# A minibinder against the flagellar assembly factor FliW

The starting design is a 91-residue minibinder that lays its first helix across FliW, a flagellar assembly factor from Natranaerobiales. Every structure here, like every change in binding, comes from prediction and not from measurement.

Target sequence, possibly one domain of the protein: MKITSPHFGEIEVNEDKIITFPTGLIGFSDCKRYLLLEGEQGTPFWYLQSVEQEDLFFVMIDPTNFFEDYQIEPSSQDLAAIDLKESENAVILTLVTVPEQDIKSATVNLKGPVIINPDRRLGKQIVLHPSDYTTKHPLFNDQGTKARGAV

Starting binder: QLVEITKKTARSYFGMVRLVIFFLVMRYAEENGEDLDLDEIQELAEEIFDEIYDEEEYEGLDDDTEVEVPVFNPGEIPRVLFILSELLRRR

Predicted complex (target, then binder):
Amino acid sequence: MKITSPHFGEIEVNEDKIITFPTGLIGFSDCKRYLLLEGEQGTPFWYLQSVEQEDLFFVMIDPTNFFEDYQIEPSSQDLAAIDLKESENAVILTLVTVPEQDIKSATVNLKGPVIINPDRRLGKQIVLHPSDYTTKHPLFNDQGTKARGAV
Amino acid sequence: QLVEITKKTARSYFGMVRLVIFFLVMRYAEENGEDLDLDEIQELAEEIFDEIYDEEEYEGLDDDTEVEVPVFNPGEIPRVLFILSELLRRR
Repeated sequence: MKITSPHFGEIEVNEDKIITFPTGLIGFSDCKRYLLLEGEQGTPFWYLQSVEQEDLFFVMIDPTNFFEDYQIEPSSQDLAAIDLKESENAVILTLVTVPEQDIKSATVNLKGPVIINPDRRLGKQIVLHPSDYTTKHPLFNDQGTKARGAV
Repeated sequence: QLVEITKKTARSYFGMVRLVIFFLVMRYAEENGEDLDLDEIQELAEEIFDEIYDEEEYEGLDDDTEVEVPVFNPGEIPRVLFILSELLRRR
């Protein structure tokens, strides 16, 4: 089957590539089936494209590429929801929010990561409790290229 | 390549394209030893975006209006980097 993505144009949907989110994403509980698409080589972005609503997609990053100290321990219930026992086997991605007019102010939701079991193709957005991580952490360093700290 | 999407969807798509261009500018500057702050990176990214897209073409349309928008595909990356190299040479 084919879908038309605003980002990729026409793409072919392969059933064995679909990741099921049994409870959806926060605010989008009715959309449960997604493709996880790698961004262009040399960029850090991943895209979660709904196969049920063609105009719905999310931008994500691997948080360890931006925040060296980012570490999470999903609960046993959250891991079980995606058929995992060990957190080391989860793919962990975080959602990026981009203000329309101010890209340098983009944020990443470090408190609500997406966890994925790639072998079972199951995913869940979790909420870390208790956690000092925030939902609107700055994606980019205020010093730009000068500090080279938040690559 | 063009896709037909609502103006509302195009707005979100343009935000994502700007994010990609912004990152490409930032990485290029780091790799080439350019000393740019975030405001400068954003200005360059917007200049590059404006070379590729004419967002004013959609002004005044209702959010539900379907518009044709160029797809930002892998082939655009070399064009982004070329425009960027030209802009940096003029500084």

In the middle of helix 1, the binder's Met16, Leu19, Phe22 and Phe23 cover a largely hydrophobic target surface that includes Phe45, Phe57, Ile103 and Phe140. Near the start of that helix, Tyr13 meets the target's Pro6 and His7. Helix 2 brings the binder's Leu38, Asp39 and Gln42 up to the target's Lys104.

## Helix 2 and the loop around target Lys104

The first step combines R27E and Q42D, and it is disfavored by the calculation. The binder's Gln42 hydrogen-bonds to the target's Asp102 and to the backbone of Ile103 and Lys104. Aspartate trades these bonds for a salt bridge with Lys104, bringing a negative charge to a loop that already carries one. In helix 1, Arg27 donates a hydrogen bond to the backbone of target Gly42, which glutamate cannot do. Either substitution could be responsible, and the starting design remains the best design so far.

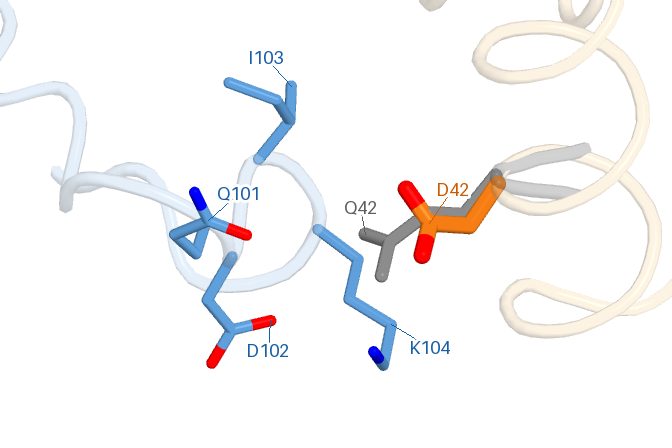
Q42D beside target residues Gln101 to Lys104, with the old side chain in gray, the new one in orange and the target's residues in blue. The close-ups each come from a single predicted structure, whose polar contacts are dashed; only those that persist from model to model count as bonds in the text.

Q42W, made alone, is computed to be strongly unfavorable. Tryptophan lies against the target's Ile103, Lys104 and Phe140 but makes none of the glutamine's hydrogen bonds. In helix 1, Leu19 also loses target Val98, and Phe22 loses target Ile103. I suspect the large ring disturbs the seating of the neighboring helix.

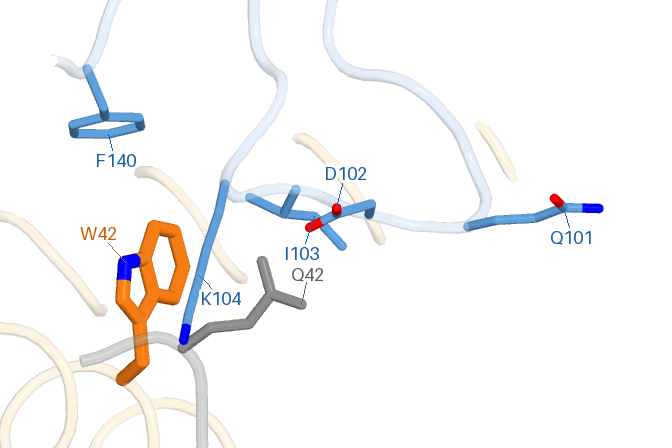
Q42W with the target's Asp102, Ile103, Lys104 and Phe140.

With A29G and Q42I together, the calculation shows no real preference. Isoleucine rests on the target's Ile103 and Lys104, while binder position 29 has no stable contact before or after. The glutamine's hydrogen bonds therefore seem dispensable, at least in this pairing, and bulk or charge may better explain the earlier results. The pair is not kept, and neither are later ties.

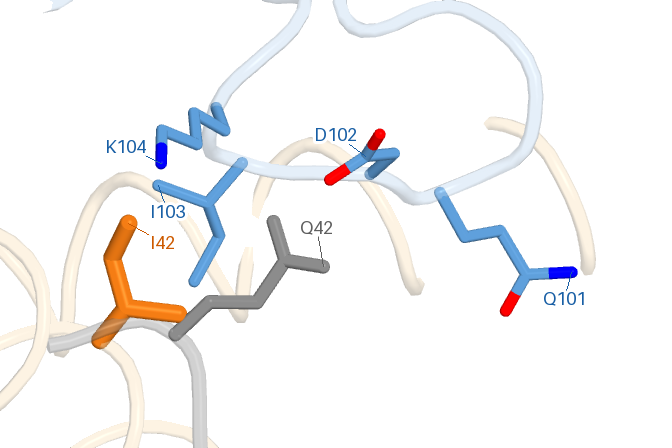
Q42I against the target loop from Gln101 to Lys104.

## Toward the ends of helix 1

The next step, M16F with E30K, is also computed to be about neutral. The binder's Met16 reaches the target's His7, Tyr47, Phe57 and Val59. Phenylalanine keeps Phe57 and Val59 but exchanges the others for Val98. At the far end of the helix, Lys30 stays on target Thr145 and adds hydrogen bonds to the backbone of Ala147 and Gly149. These lie in the target's terminal tail, which may be too mobile to reward them.

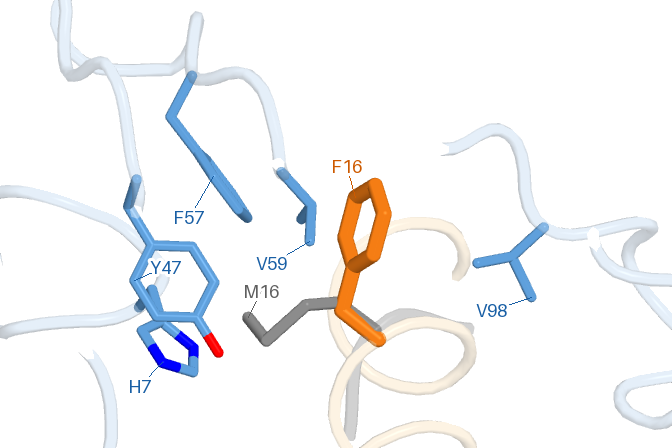
M16F among the target's His7, Tyr47, Phe57, Val59 and Val98.

R11K leaves predicted binding essentially unchanged. The binder's Arg11 forms a salt bridge with target Glu100, whereas the shorter lysine only grazes it. That bridge apparently contributes little, as is common for charge pairs open to water.

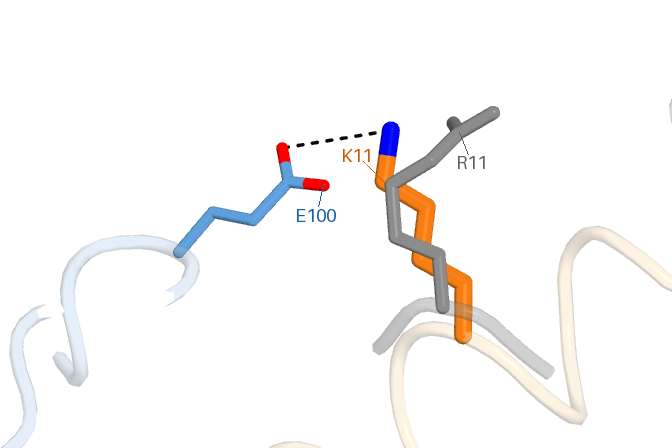
R11K next to the target's Glu100.

## Helix 2 near target Phe140

The calculation neither favors nor disfavors L38I. The binder's Leu38 touches the target's Lys104, Phe140 and Asn141. Isoleucine, which branches closer to the backbone, keeps Lys104 and meets Asp142 and Gly144 instead of the others, an apparently even exchange.

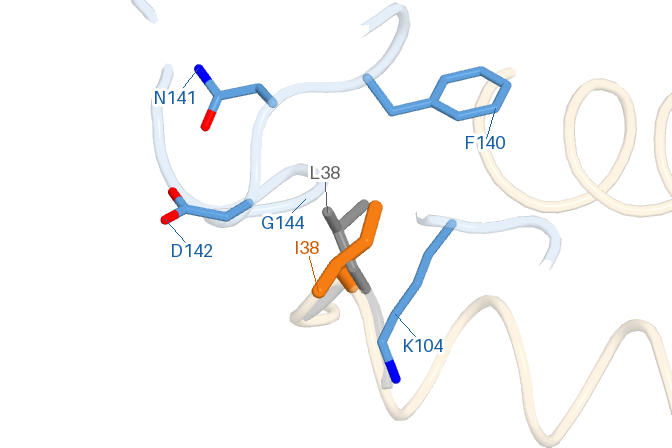
L38I with the target's Lys104, Phe140, Asn141, Asp142 and Gly144.

Pairing L38V with V71I gives another computed tie. Val38 finds the same target partners as isoleucine did and adds a backbone-to-backbone hydrogen bond with Asp142. Position 71, in a binder loop, only brushes the target near His7 with either side chain. Contact between position 38 and target Phe140 looks optional.

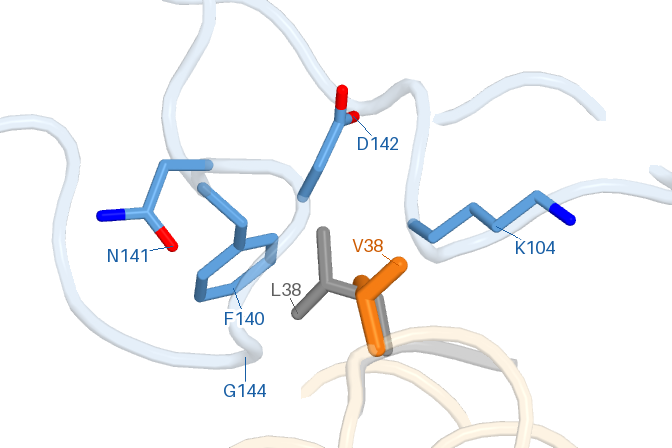
L38V with the target's Lys104, Phe140, Asn141, Asp142 and Gly144.

D39H with Q42E is computed to be unfavorable. The binder's Asp39 has a salt bridge to target Lys104, which histidine hardly reaches. Glu42 forms a bridge to that lysine, but it lacks the glutamine's hydrogen bonds and sits close to the like charge of target Asp102. Both designs with an acid at position 42 fare worse, which suggests repulsion, although each carries a second substitution that could share the blame.

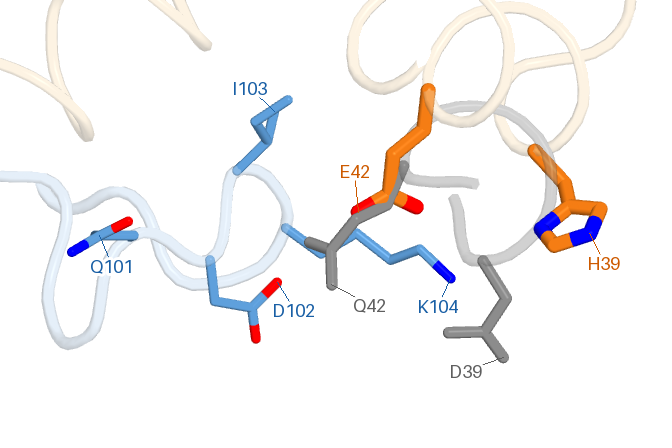
Q42E and D39H beside the target's Gln101, Asp102, Ile103 and Lys104.

## The middle of helix 1

The single substitution F23L is disfavored by the calculation. The binder's Phe23 spans the target's Thr43, Pro44, Phe45 and Phe66, while leucine reaches only Pro44 and Phe45. Hydrophobic character alone seems insufficient here, and the site probably needs the breadth and reach of the ring.

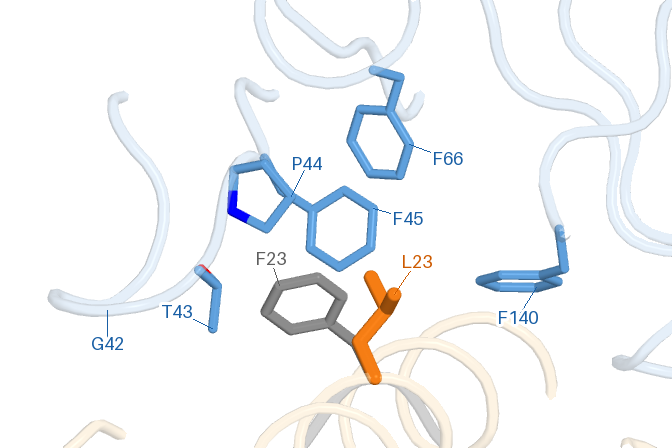
F23L with the target's Thr43, Pro44, Phe45 and Phe66.

L19V together with V20I is computed to be unfavorable too. The binder's Leu19 sits among the target's Phe45, Val98, Ile103 and Phe140, and the shorter valine falls short of Phe140. Position 20 touches target Phe45 as either valine or isoleucine. In helix 2, Leu38 also loses Phe140, and Gln42 loses its hydrogen bond to target Asp102. An underfilled site at position 19 is the likelier cause, but this step does not separate the substitutions.

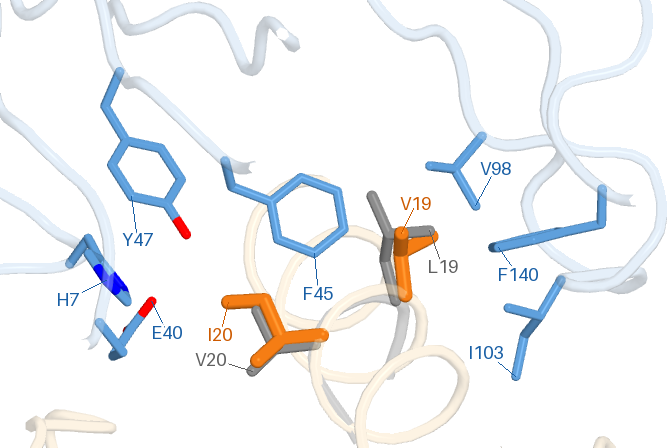
L19V and V20I with target residues including Phe45, Val98, Ile103 and Phe140.

## The side facing target Lys104 and the tail

D35T makes no appreciable difference to the calculation. Asp35, in the binder loop between helices 1 and 2, has no persistent partner, and threonine picks up the target's Lys146. Once again, a new contact with the tail brings no evident gain.

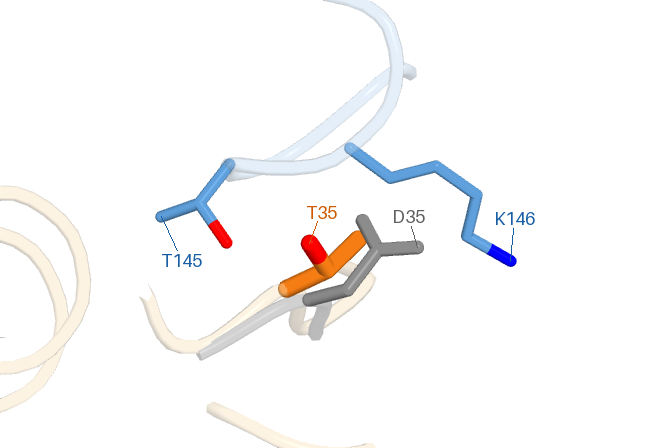
D35T near the target's Thr145 and Lys146.

Combining A29N with D35T also comes out level in the calculation. The binder's Asn29 just skims target Gly144, and this time Thr35 holds no lasting contact. Its earlier meeting with Lys146 was probably incidental.

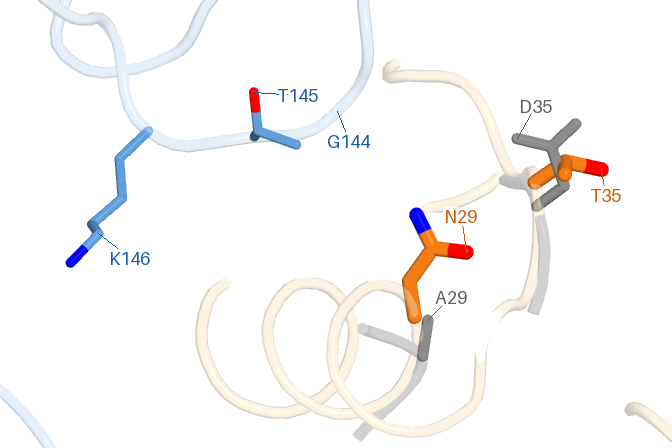
D35T and A29N near the target's Gly144, Thr145 and Lys146.

For F22M, the computed outcome is about even. Methionine touches the same target residues as the binder's Phe22, namely Ile103, Lys104 and Phe140. A flexible hydrophobic chain can apparently replace this ring, perhaps because it preserves the coverage that leucine loses at position 23.

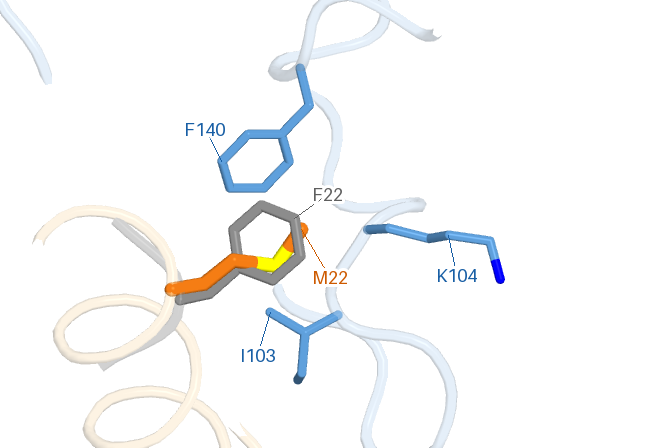
F22M against the target's Ile103, Lys104 and Phe140.

The step to D39E is neither favored nor disfavored by the calculation. The longer acid keeps the salt bridge to target Lys104, though not the close packing against it. Lysine is flexible and can presumably meet a carboxylate at either distance.

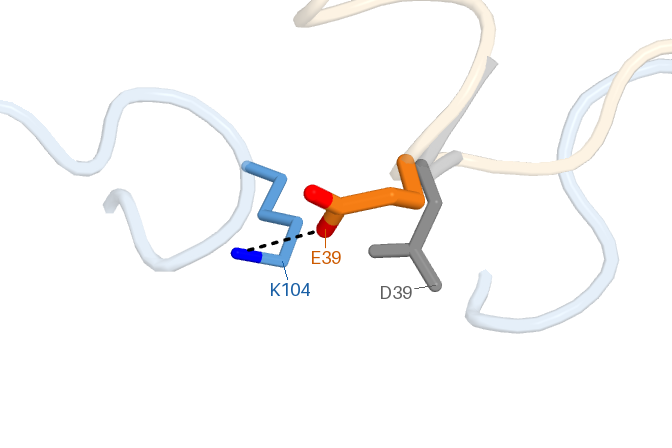
D39E beside the target's Lys104.

L38S with I41T is computed to be roughly neutral. The binder's Ser38 stays by target Lys104, gives up Phe140 and Asn141, and hydrogen-bonds to the backbone of Asp142. Ile41 has only a glancing contact with target Thr145, and threonine has no steady one. Since even a small polar residue is tolerated at position 38, it looks like part of the rim of the interface. The starting design is still the best design so far.

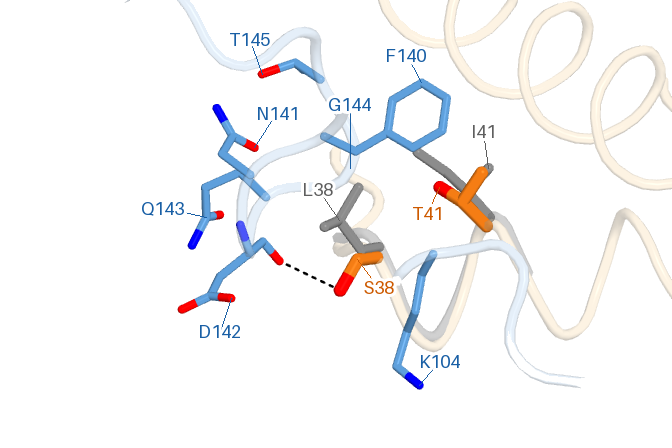
L38S and I41T with the target's Lys104 and the stretch from Phe140 to Thr145.

## Helix 1 beside target Pro6 and Phe57

Y13V is favored by the calculation. The binder's Tyr13 lies against the target's Pro6 and His7 and hydrogen-bonds to the Pro6 backbone. Valine gives up that bond and His7, keeps Pro6, and gains Phe57. A compact nonpolar side chain may fit between the proline and the aromatic ring better than tyrosine can. This becomes the best design so far, and Val13 is carried forward.

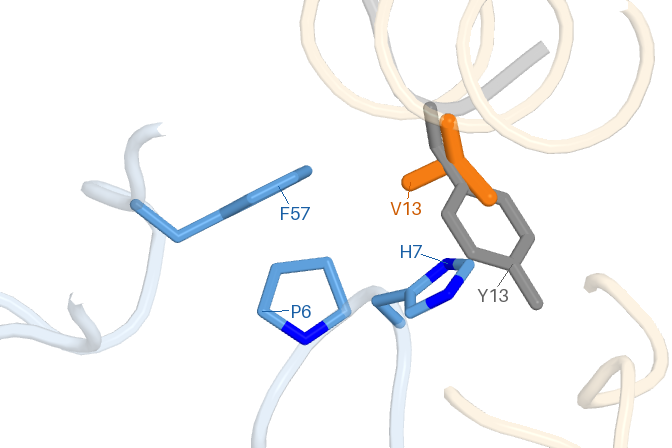
Y13V with the target's Pro6, His7 and Phe57.

On that background, S12R with M16T is computed to be favorable, and both are kept. The binder's Ser12 has no stable partner, whereas arginine reaches the backbone of target Phe57 and donates a hydrogen bond. Thr16 retains the target's His7, Tyr47 and Phe57, but not Val59 and Val98, which methionine touches in this background. The new bond may drive the gain, or the smaller residue may let the helix settle. Neither substitution is tried alone, so the credit belongs to the pair.

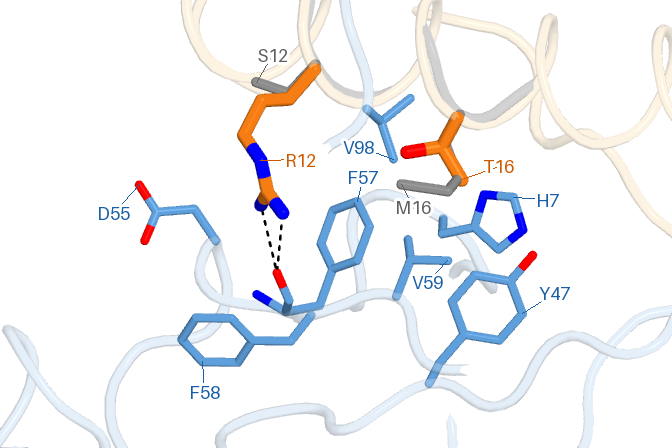
M16T and S12R with target residues including His7, Tyr47, Phe57, Val59 and Val98.

## The complex as a whole

The best design overall carries S12R, Y13V and M16T. The calculation favors it strongly over the start and predicts its interface with confidence.

Final binder: QLVEITKKTARRVFGTVRLVIFFLVMRYAEENGEDLDLDEIQELAEEIFDEIYDEEEYEGLDDDTEVEVPVFNPGEIPRVLFILSELLRRR

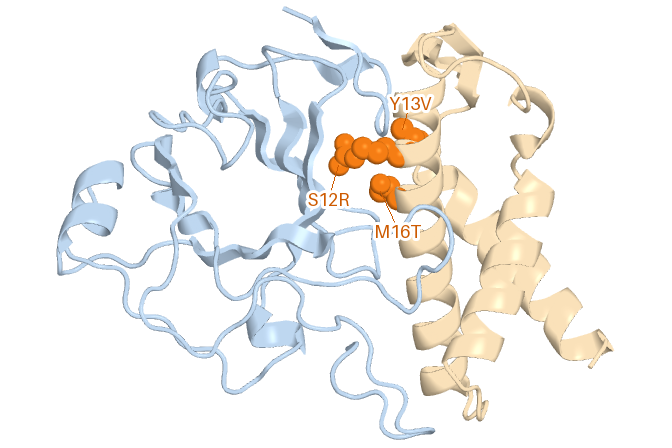
The whole final complex, with the target in pale blue, the binder in pale orange and the side chains that differ from the start as orange spheres.

The predictions favor a helix that keeps large hydrophobic side chains over the target's Phe45, Phe66, Ile103 and Phe140. That means phenylalanine at binder position 23, probably leucine at 19, and phenylalanine or methionine at 22. The computed gains come around target Pro6 and Phe57, from a compact valine at 13 and from arginine at 12 paired with threonine at 16.

Beside target Asp102 and Lys104, the predictions favor an uncharged residue of moderate size at binder position 42, either glutamine or, in the one pairing tried, isoleucine. Either acid serves at 39, and Arg27 is prudent to keep, though its role is never isolated. Position 38 is permissive, and extra contacts with the target's tail bring no predicted benefit. The changes to avoid are tryptophan at 42, leucine at 23 and, less certainly, an acid at 42 or a shorter side chain at 19.